# Interface edits in a minibinder against a Rickettsieae PD-(D/E)XK nuclease family protein

Target, a PD-(D/E)XK nuclease family protein from Rickettsieae, or possibly one domain of it: MTLISQELKTEVTIGTNLNDDAKIGRIDLLAIDAKTITIIDYKSDANPPKNRQLVKESYIDQLNFYRHIVAKLYPDNEIICKILWLEGSSFMTIRHC

Starting binder, 71 residues: MEKFEIEVQVGDKTRRVIAERREDAVHVLSIDPNLGDSLFLLDPDMTPEEIKKVLKERYKEAEELLKEEAQ

Modelled complex:
């Protein structure tokens, strides 16, 4: 049973011009499965927040920007965003609000 | 659905992209083992020539951003 066939892409350039704002970014890690695409952004903050409500708004905005583009490009995949806090090597899932 | 391939010159490198025109956007995908992958959503009514110009500017901006970010 091979339910996990994963493609990993690093440092993926991503951008759009659809909102009259020339905006580009770079996804640290993009994991593509048949059903799910996971966007992972690395953060080196010395004191990572313990919960999602304490995460900097700019980090949330960055992930929502990536999510918007990836979701349109891959409309049949579930898009999951995560922060990897390098201090402590912990993942935090950021749900779309 | 219109699908086409274009080449974009960035500095001394050539990047090949696949563009797919859809109702709400042109979907751009570039897979390059040397230059890296990229994903773009562009205005749905852009001509291939306009797409090439925009991508050239975006890839140039991306390279400049990477040079400045020594994080």
């Amino acid at each position: 049973m091979t339910l996990i066939s994963q493609e990993l892409k690093t440092e993926v350039t991503i951008g759009t011009n659809l909102n009259d704002d020339a905006k580009i970014g770079r996804i640290d890690l993009l994991a593509i499965d048949a059903k799910t695409i996971t966007i992972i952004d690395y953060k080196s903050d010395a004191n990572p927040p313990k919960n999602r409500q304490l995460v900097k708004e700019s980090y949330i905005d960055q992930l929502n920007f990536y999510r918007h583009i990836v979701a349109k490009l891959y409309p049949d995949n579930e898009i999951i965003c995560k922060i990897l806090w390098l201090e402590g090597s912990s993942f935090m899932t950021i749900r779309h609000c | 659905m219109e699908k086409f391939e274009i080449e974009v010159q960035v500095g001394d490198k050539t990047r090949r992209v696949i563009a797919e025109r859809r109702e709400d956007a042109v979907h751009v995908l570039s897979i390059d083992p040397n230059l890296g992958d990229s994903l773009f959503l562009l205005d749905p009514d852009m001509t291939p020539e306009e797409i090439k110009k925009v991508l050239k500017e975006r890839y140039k901006e991306a390279e400049e951003l990477l040079k400045e970010e020594a994080q």

The site centers on a target strand that pairs with binder strand 4 and its flanking loops through backbone hydrogen bonds, from target T13 to N17. Binder L39 and L41 rest on a hydrophobic patch formed by target V12, I14, L18, I69 and L73. Binder helix 1 covers target I24 and R26, and binder D24, D37 and E69 form salt bridges with target K72, K9 and R26, respectively.

All structures here are computed, so every effect on binding is a prediction and not a measurement. Each variant is built on and compared with the current lead, which is initially the starting binder.

(1) D37P, in the loop entering strand 4, is predicted to impair binding. Proline keeps the contact with target V12 and the backbone hydrogen bond with target T13, but it can only lie against target K9, where aspartate forms a salt bridge. Losing that charge pair probably accounts for the cost, and the starting binder remains the current lead.

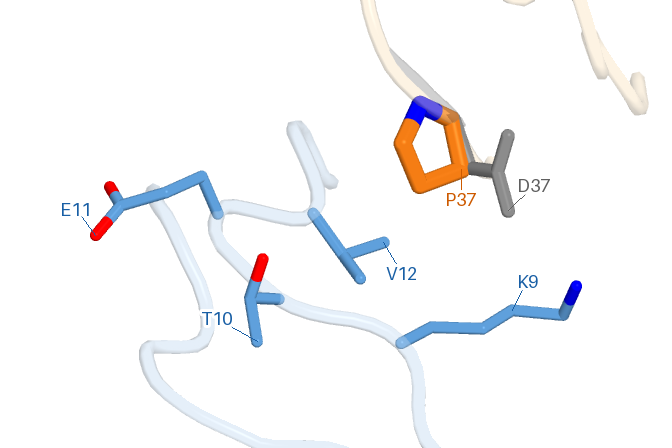
Binder edit D37P, with the old side chain in gray, the new one in orange and target K9, T10, E11 and V12 in blue. The close-ups each come from a single predicted structure, whose polar contacts are dashed; some don't hold up in repeat predictions, and the text doesn't count them.

(2) L39M, in strand 4, is predicted to improve binding. Methionine preserves leucine's contacts with target V12, I14 and L73 and the backbone pairing with target T13 and G15, and it also reaches target L30. Its longer, unbranched side chain appears to fill this hydrophobic pocket more completely. The variant becomes the current lead.

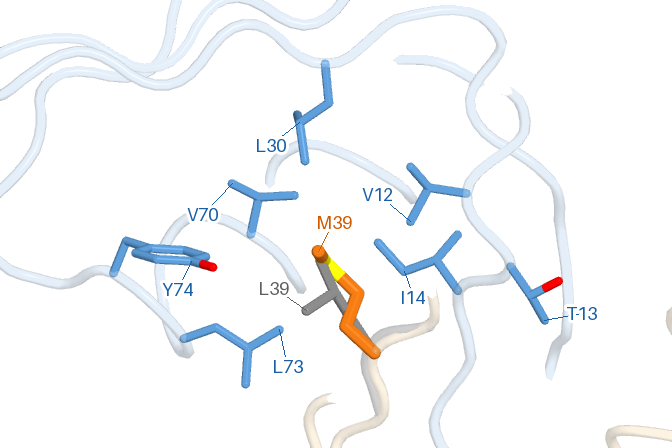
Binder edit L39M among target V12, I14, L30, V70, L73 and Y74.

(3) M39L combined with L66A in helix 1 is expected to hurt. Restoring leucine gives up target L30, while alanine at 66 loses most of the contact with target R26. Undoing the previous gain could explain the result alone, so the effect of L66A is unresolved. Neither edit is kept.

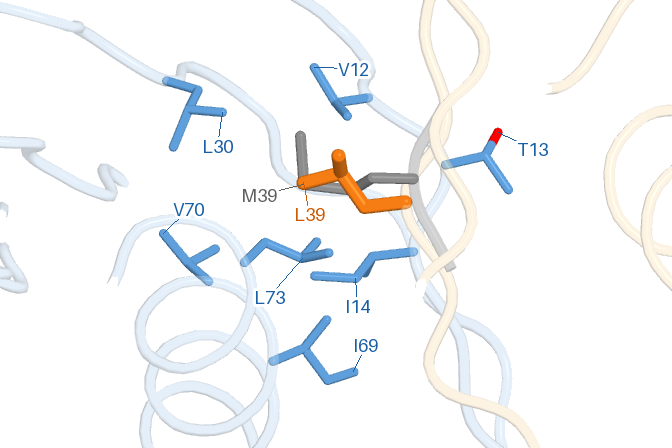
Binder edit M39L with target V12, I14, L30, I69 and L73.

(4) D43Y, in the loop after strand 4, is predicted to be neutral. The backbone hydrogen bond to target N17 persists, and tyrosine adds a hydrogen bond to that residue's main chain while lying against target N17 and L18. Binder A25, however, loses contact with target L18, which may offset the additions. The current lead retains D43.

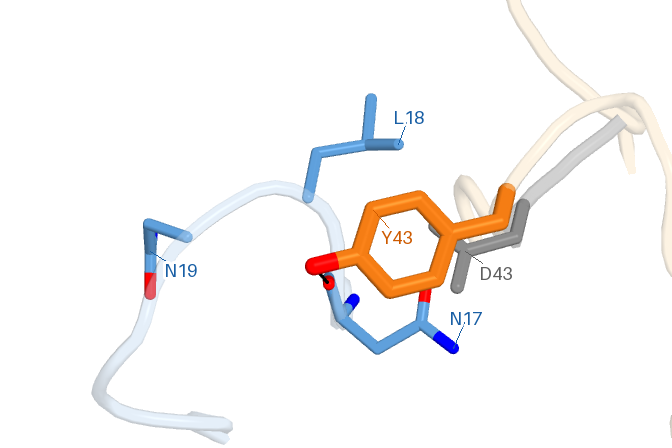
Binder edit D43Y beside target N17, L18 and N19.

(5) With A62D in helix 1, the design is predicted to bind much worse. Alanine only grazes target T13 and I24. The variant cannot be placed reliably on the target, so its contacts are unknown. One plausible reading is that a larger, charged side chain is poorly tolerated so near the nonpolar target I24. A62 stays.

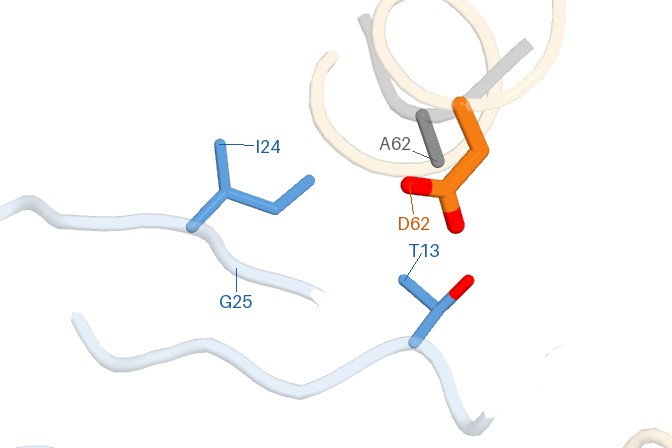
Binder edit A62D, overlaid on the earlier design's pose, with target T13, I24 and G25.

(6) R58M, also in helix 1, is expected to help. Arginine contacts target I24, whereas methionine contacts target T16 and N17 as well. A flexible, uncharged side chain may settle more closely onto this surface, with no charged group to strip of water. R58M joins L39M in the current lead.

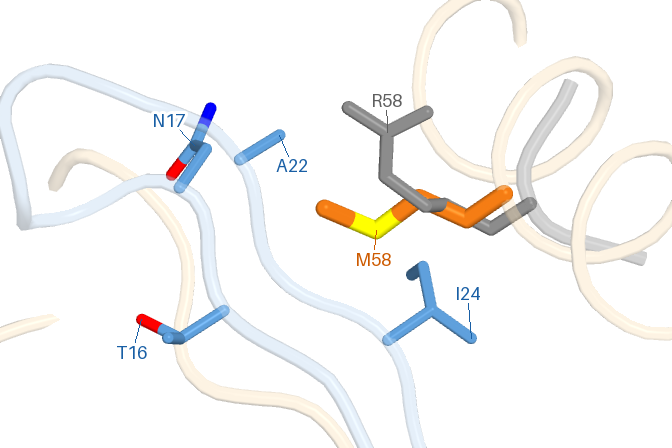
Binder edit R58M with target T16, N17, A22 and I24.

(7) The loop edit A25V together with M58F is predicted to be strongly deleterious. Valine makes less contact with target L18 than alanine does. Phenylalanine keeps target T16 and I24 but exchanges target N17 for A22, and binder M39 leaves target I14 while picking up target K9 and Y74. The added bulk may shift the interface, though neither edit can be blamed individually. Both are dropped.

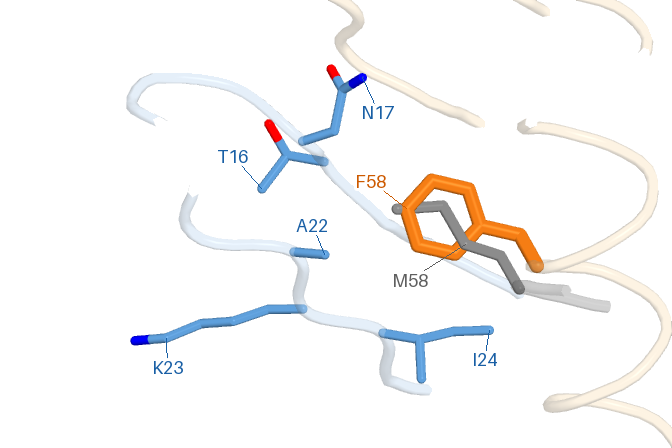
Binder edit M58F with target T16, N17, A22, K23 and I24.

(8) S38L, at the start of strand 4, is predicted to impair binding severely. Leucine contacts target T13 just as serine does, and the differences appear elsewhere. Binder M39 gains target Y74, binder F40 gains target I24, and binder M58 trades target N17 for G15. These changes suggest that a large side chain at 38 disturbs how the strands sit together. The edit is discarded.

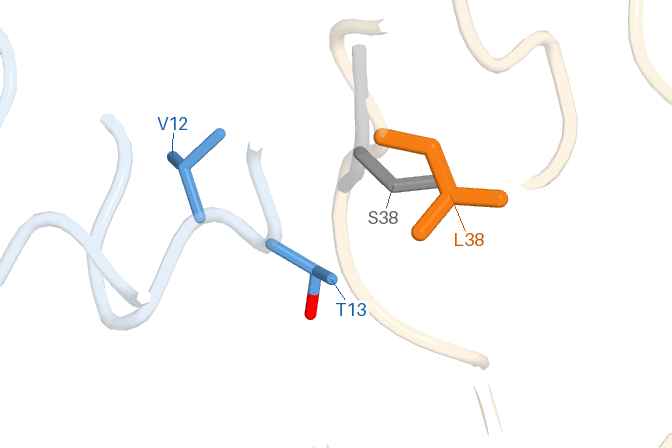
Binder edit S38L next to target V12 and T13.

(9) F40I, in the middle of strand 4, is expected to hurt. In the current lead, the phenylalanine spans target T13, I14 and G15, but isoleucine reaches only G15. Binder M39 also exchanges target I14 for Y74. A broad aromatic ring probably covers the backbone exposed at a glycine better than a compact, branched side chain can. F40 is retained.

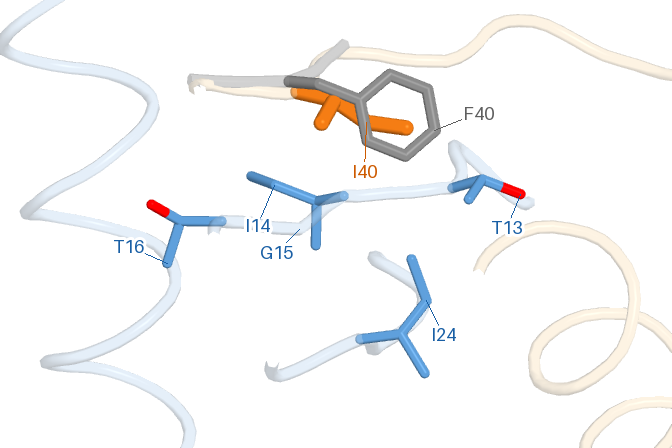
Binder edit F40I with target T13, I14, G15, T16 and I24.

(10) The S38Q variant is predicted to bind far worse. Glutamine still rests on target T13, and binder M39 again gains target Y74, which does little to explain so large a loss. Because polar glutamine and nonpolar leucine both fare badly here, size is a likelier cause than polarity. The current lead is unchanged.

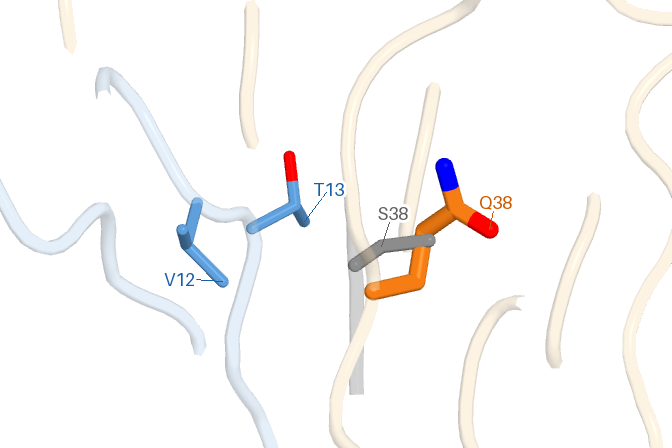
Binder edit S38Q next to target V12 and T13.

(11) H27A in strand 3, paired with D37P, is predicted to be beneficial. Alanine gives up most of histidine's contact with target L73. Proline lies against target K9 and V12 and keeps the backbone bond with target T13, but the salt bridge is lost. Meanwhile, binder R22 forms new hydrogen bonds to the backbone of target K72 and L73. Removing the histidine may let the R22 loop approach the end of the target helix. D37P alone is unfavorable in variant 1, but on a different background, and H27A is not isolated here, so the gain belongs to the pair. Both enter the current lead.

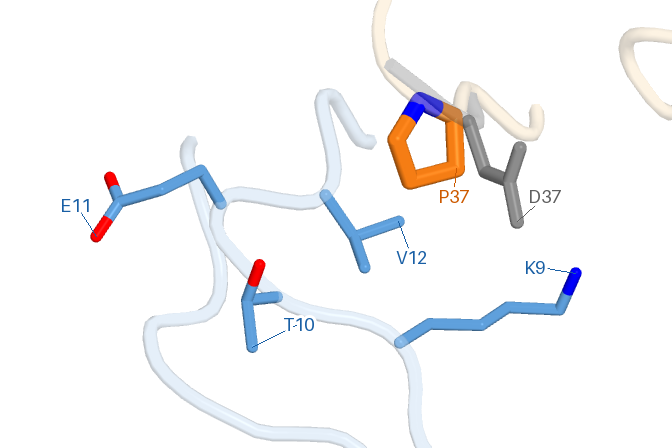
Binder edit D37P with target K9, T10, E11 and V12.

(12) D43E is expected to leave binding about the same. Glutamate keeps the negative charge and the backbone hydrogen bond to target N17, and its extra length brings it against target L18. As with tyrosine, added contact from this loop position seems to count for little. The edit is not adopted.

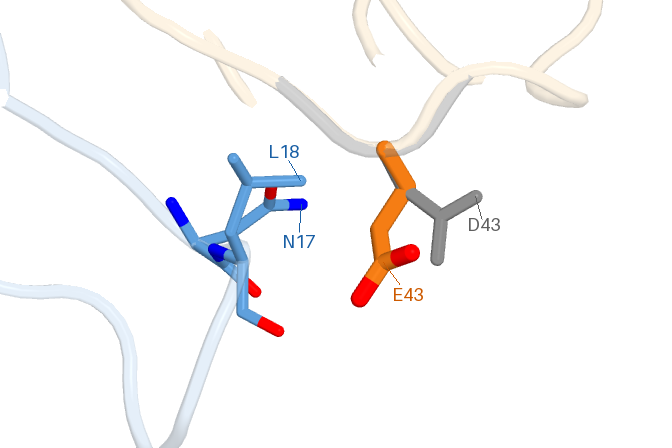
Binder edit D43E beside target N17 and L18.

(13) S38A is predicted to be neutral. Alanine maintains the contact with target T13, so the serine hydroxyl appears dispensable. Set against leucine and glutamine, this result supports the inference that position 38 mainly needs to be small. The current lead keeps serine.

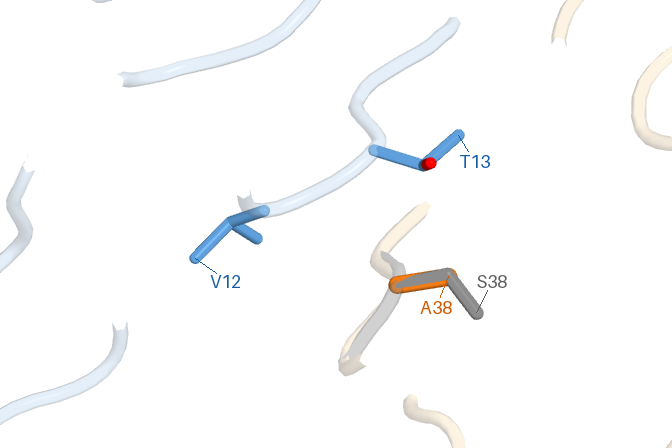
Binder edit S38A next to target V12 and T13.

(14) M39L on its own is predicted to impair binding. Leucine holds the backbone pairing and the contacts with target V12, I14 and L73, but falls short of target L30. This mirrors variant 2 and suggests that methionine's reach still matters after the intervening edits. M39 stays.

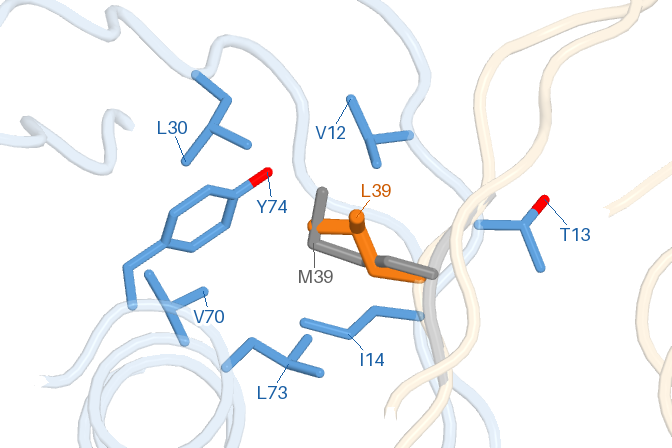
Binder edit M39L among target V12, I14, L30, V70, L73 and Y74.

(15) V54T, in helix 1, is expected neither to help nor to hurt. Valine and the similarly shaped threonine both just brush target N17, so the position is probably too peripheral for a hydroxyl in place of a methyl group to matter. The edit is not carried forward.

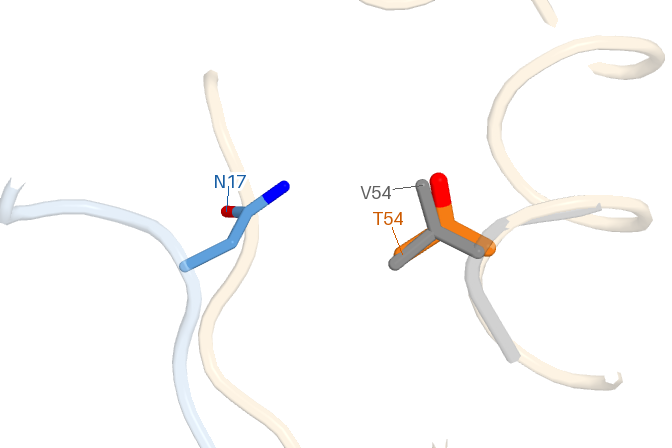
Binder edit V54T near target N17.

(16) E69L, late in helix 1, has no appreciable predicted effect on binding. Glutamate forms a salt bridge with target R26, which leucine hardly reaches. That charge pair apparently contributes little, perhaps because water competes for both partners. The current lead retains E69.

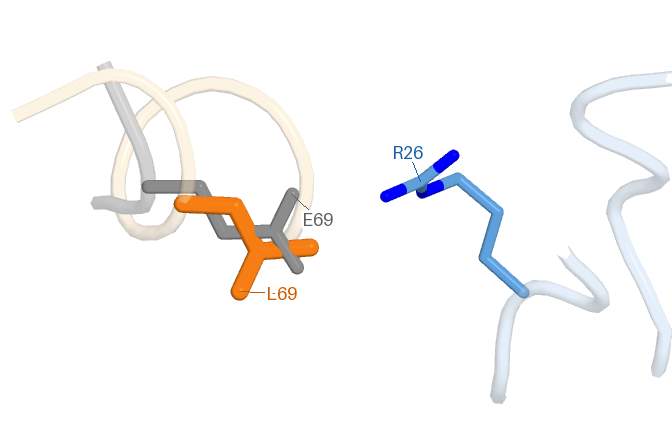
Binder edit E69L near target R26.

(17) A25H together with M39L is predicted to be deleterious. Position 25 moves from a faint contact with target L18 to faint contacts with target K72 and L73. Leucine at 39 gains target Y74 but once more loses target L30. Variant 14 shows that M39L alone is unfavorable on this background, so A25H fails to rescue it and its own effect is uncertain. Neither edit is kept.

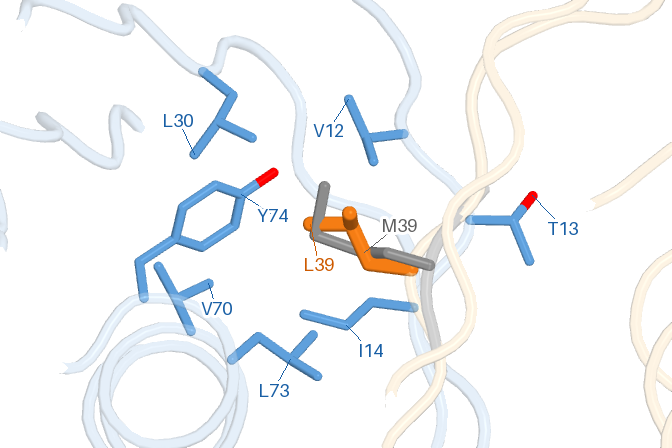
Binder edit M39L with target V12, I14, L30, L73 and Y74.

(18) The D43S variant is predicted to bind about as well as the current lead. Serine adds a side-chain hydrogen bond to target N17 alongside the existing backbone bond. Aspartate, tyrosine, glutamate and serine all perform alike, which suggests that the main chain does the work at this position. The edit is not adopted.

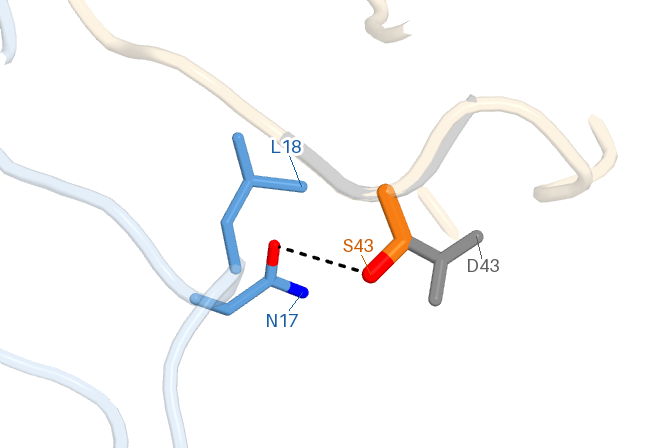
Binder edit D43S beside target N17 and L18.

The best design overall is variant 11, which carries H27A, D37P, L39M and R58M. It is predicted to bind far better than the starting binder, and its interface is modeled with confidence.

Final binder: MEKFEIEVQVGDKTRRVIAERREDAVAVLSIDPNLGPSMFLLDPDMTPEEIKKVLKEMYKEAEELLKEEAQ

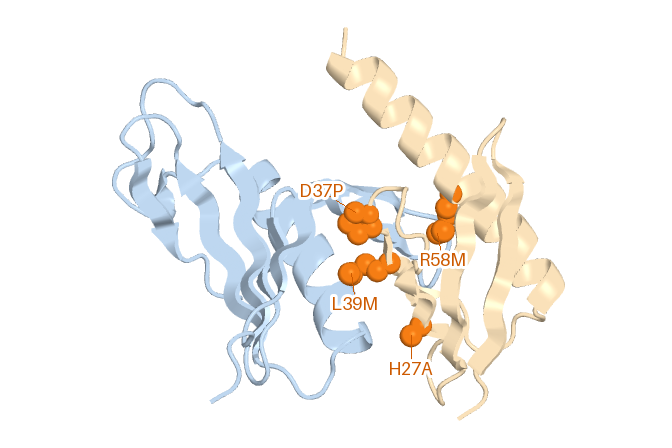
The whole final complex, with the target in pale blue, the binder in pale orange and the side chains that differ from the start as orange spheres.

For this target, the predictions favor a binder strand that pairs with the backbone of target T13 to N17 and carries well-fitted hydrophobic side chains. Methionine is preferred over leucine at binder 39, apparently because it reaches target L30, and phenylalanine over isoleucine at binder 40, where it covers target G15. Binder L41 combines backbone bonds with packing against target L18, I69, K72 and L73, although no variant tests it. In helix 1, methionine is favored over arginine at 58, against target T16, N17 and I24. Binder A27 and P37 are favored as a pair, accompanied by hydrogen bonds from binder R22 to the target helix.

The predictions disfavor side chains as large as leucine or glutamine at binder 38, aspartate in place of the small binder A62, and the combination of V25 with F58. Binder positions 43, 54 and 69 tolerate the substitutions tried without benefiting from them, so the modeled interface appears to depend more on close fit around the paired strands than on extra contacts at its rim.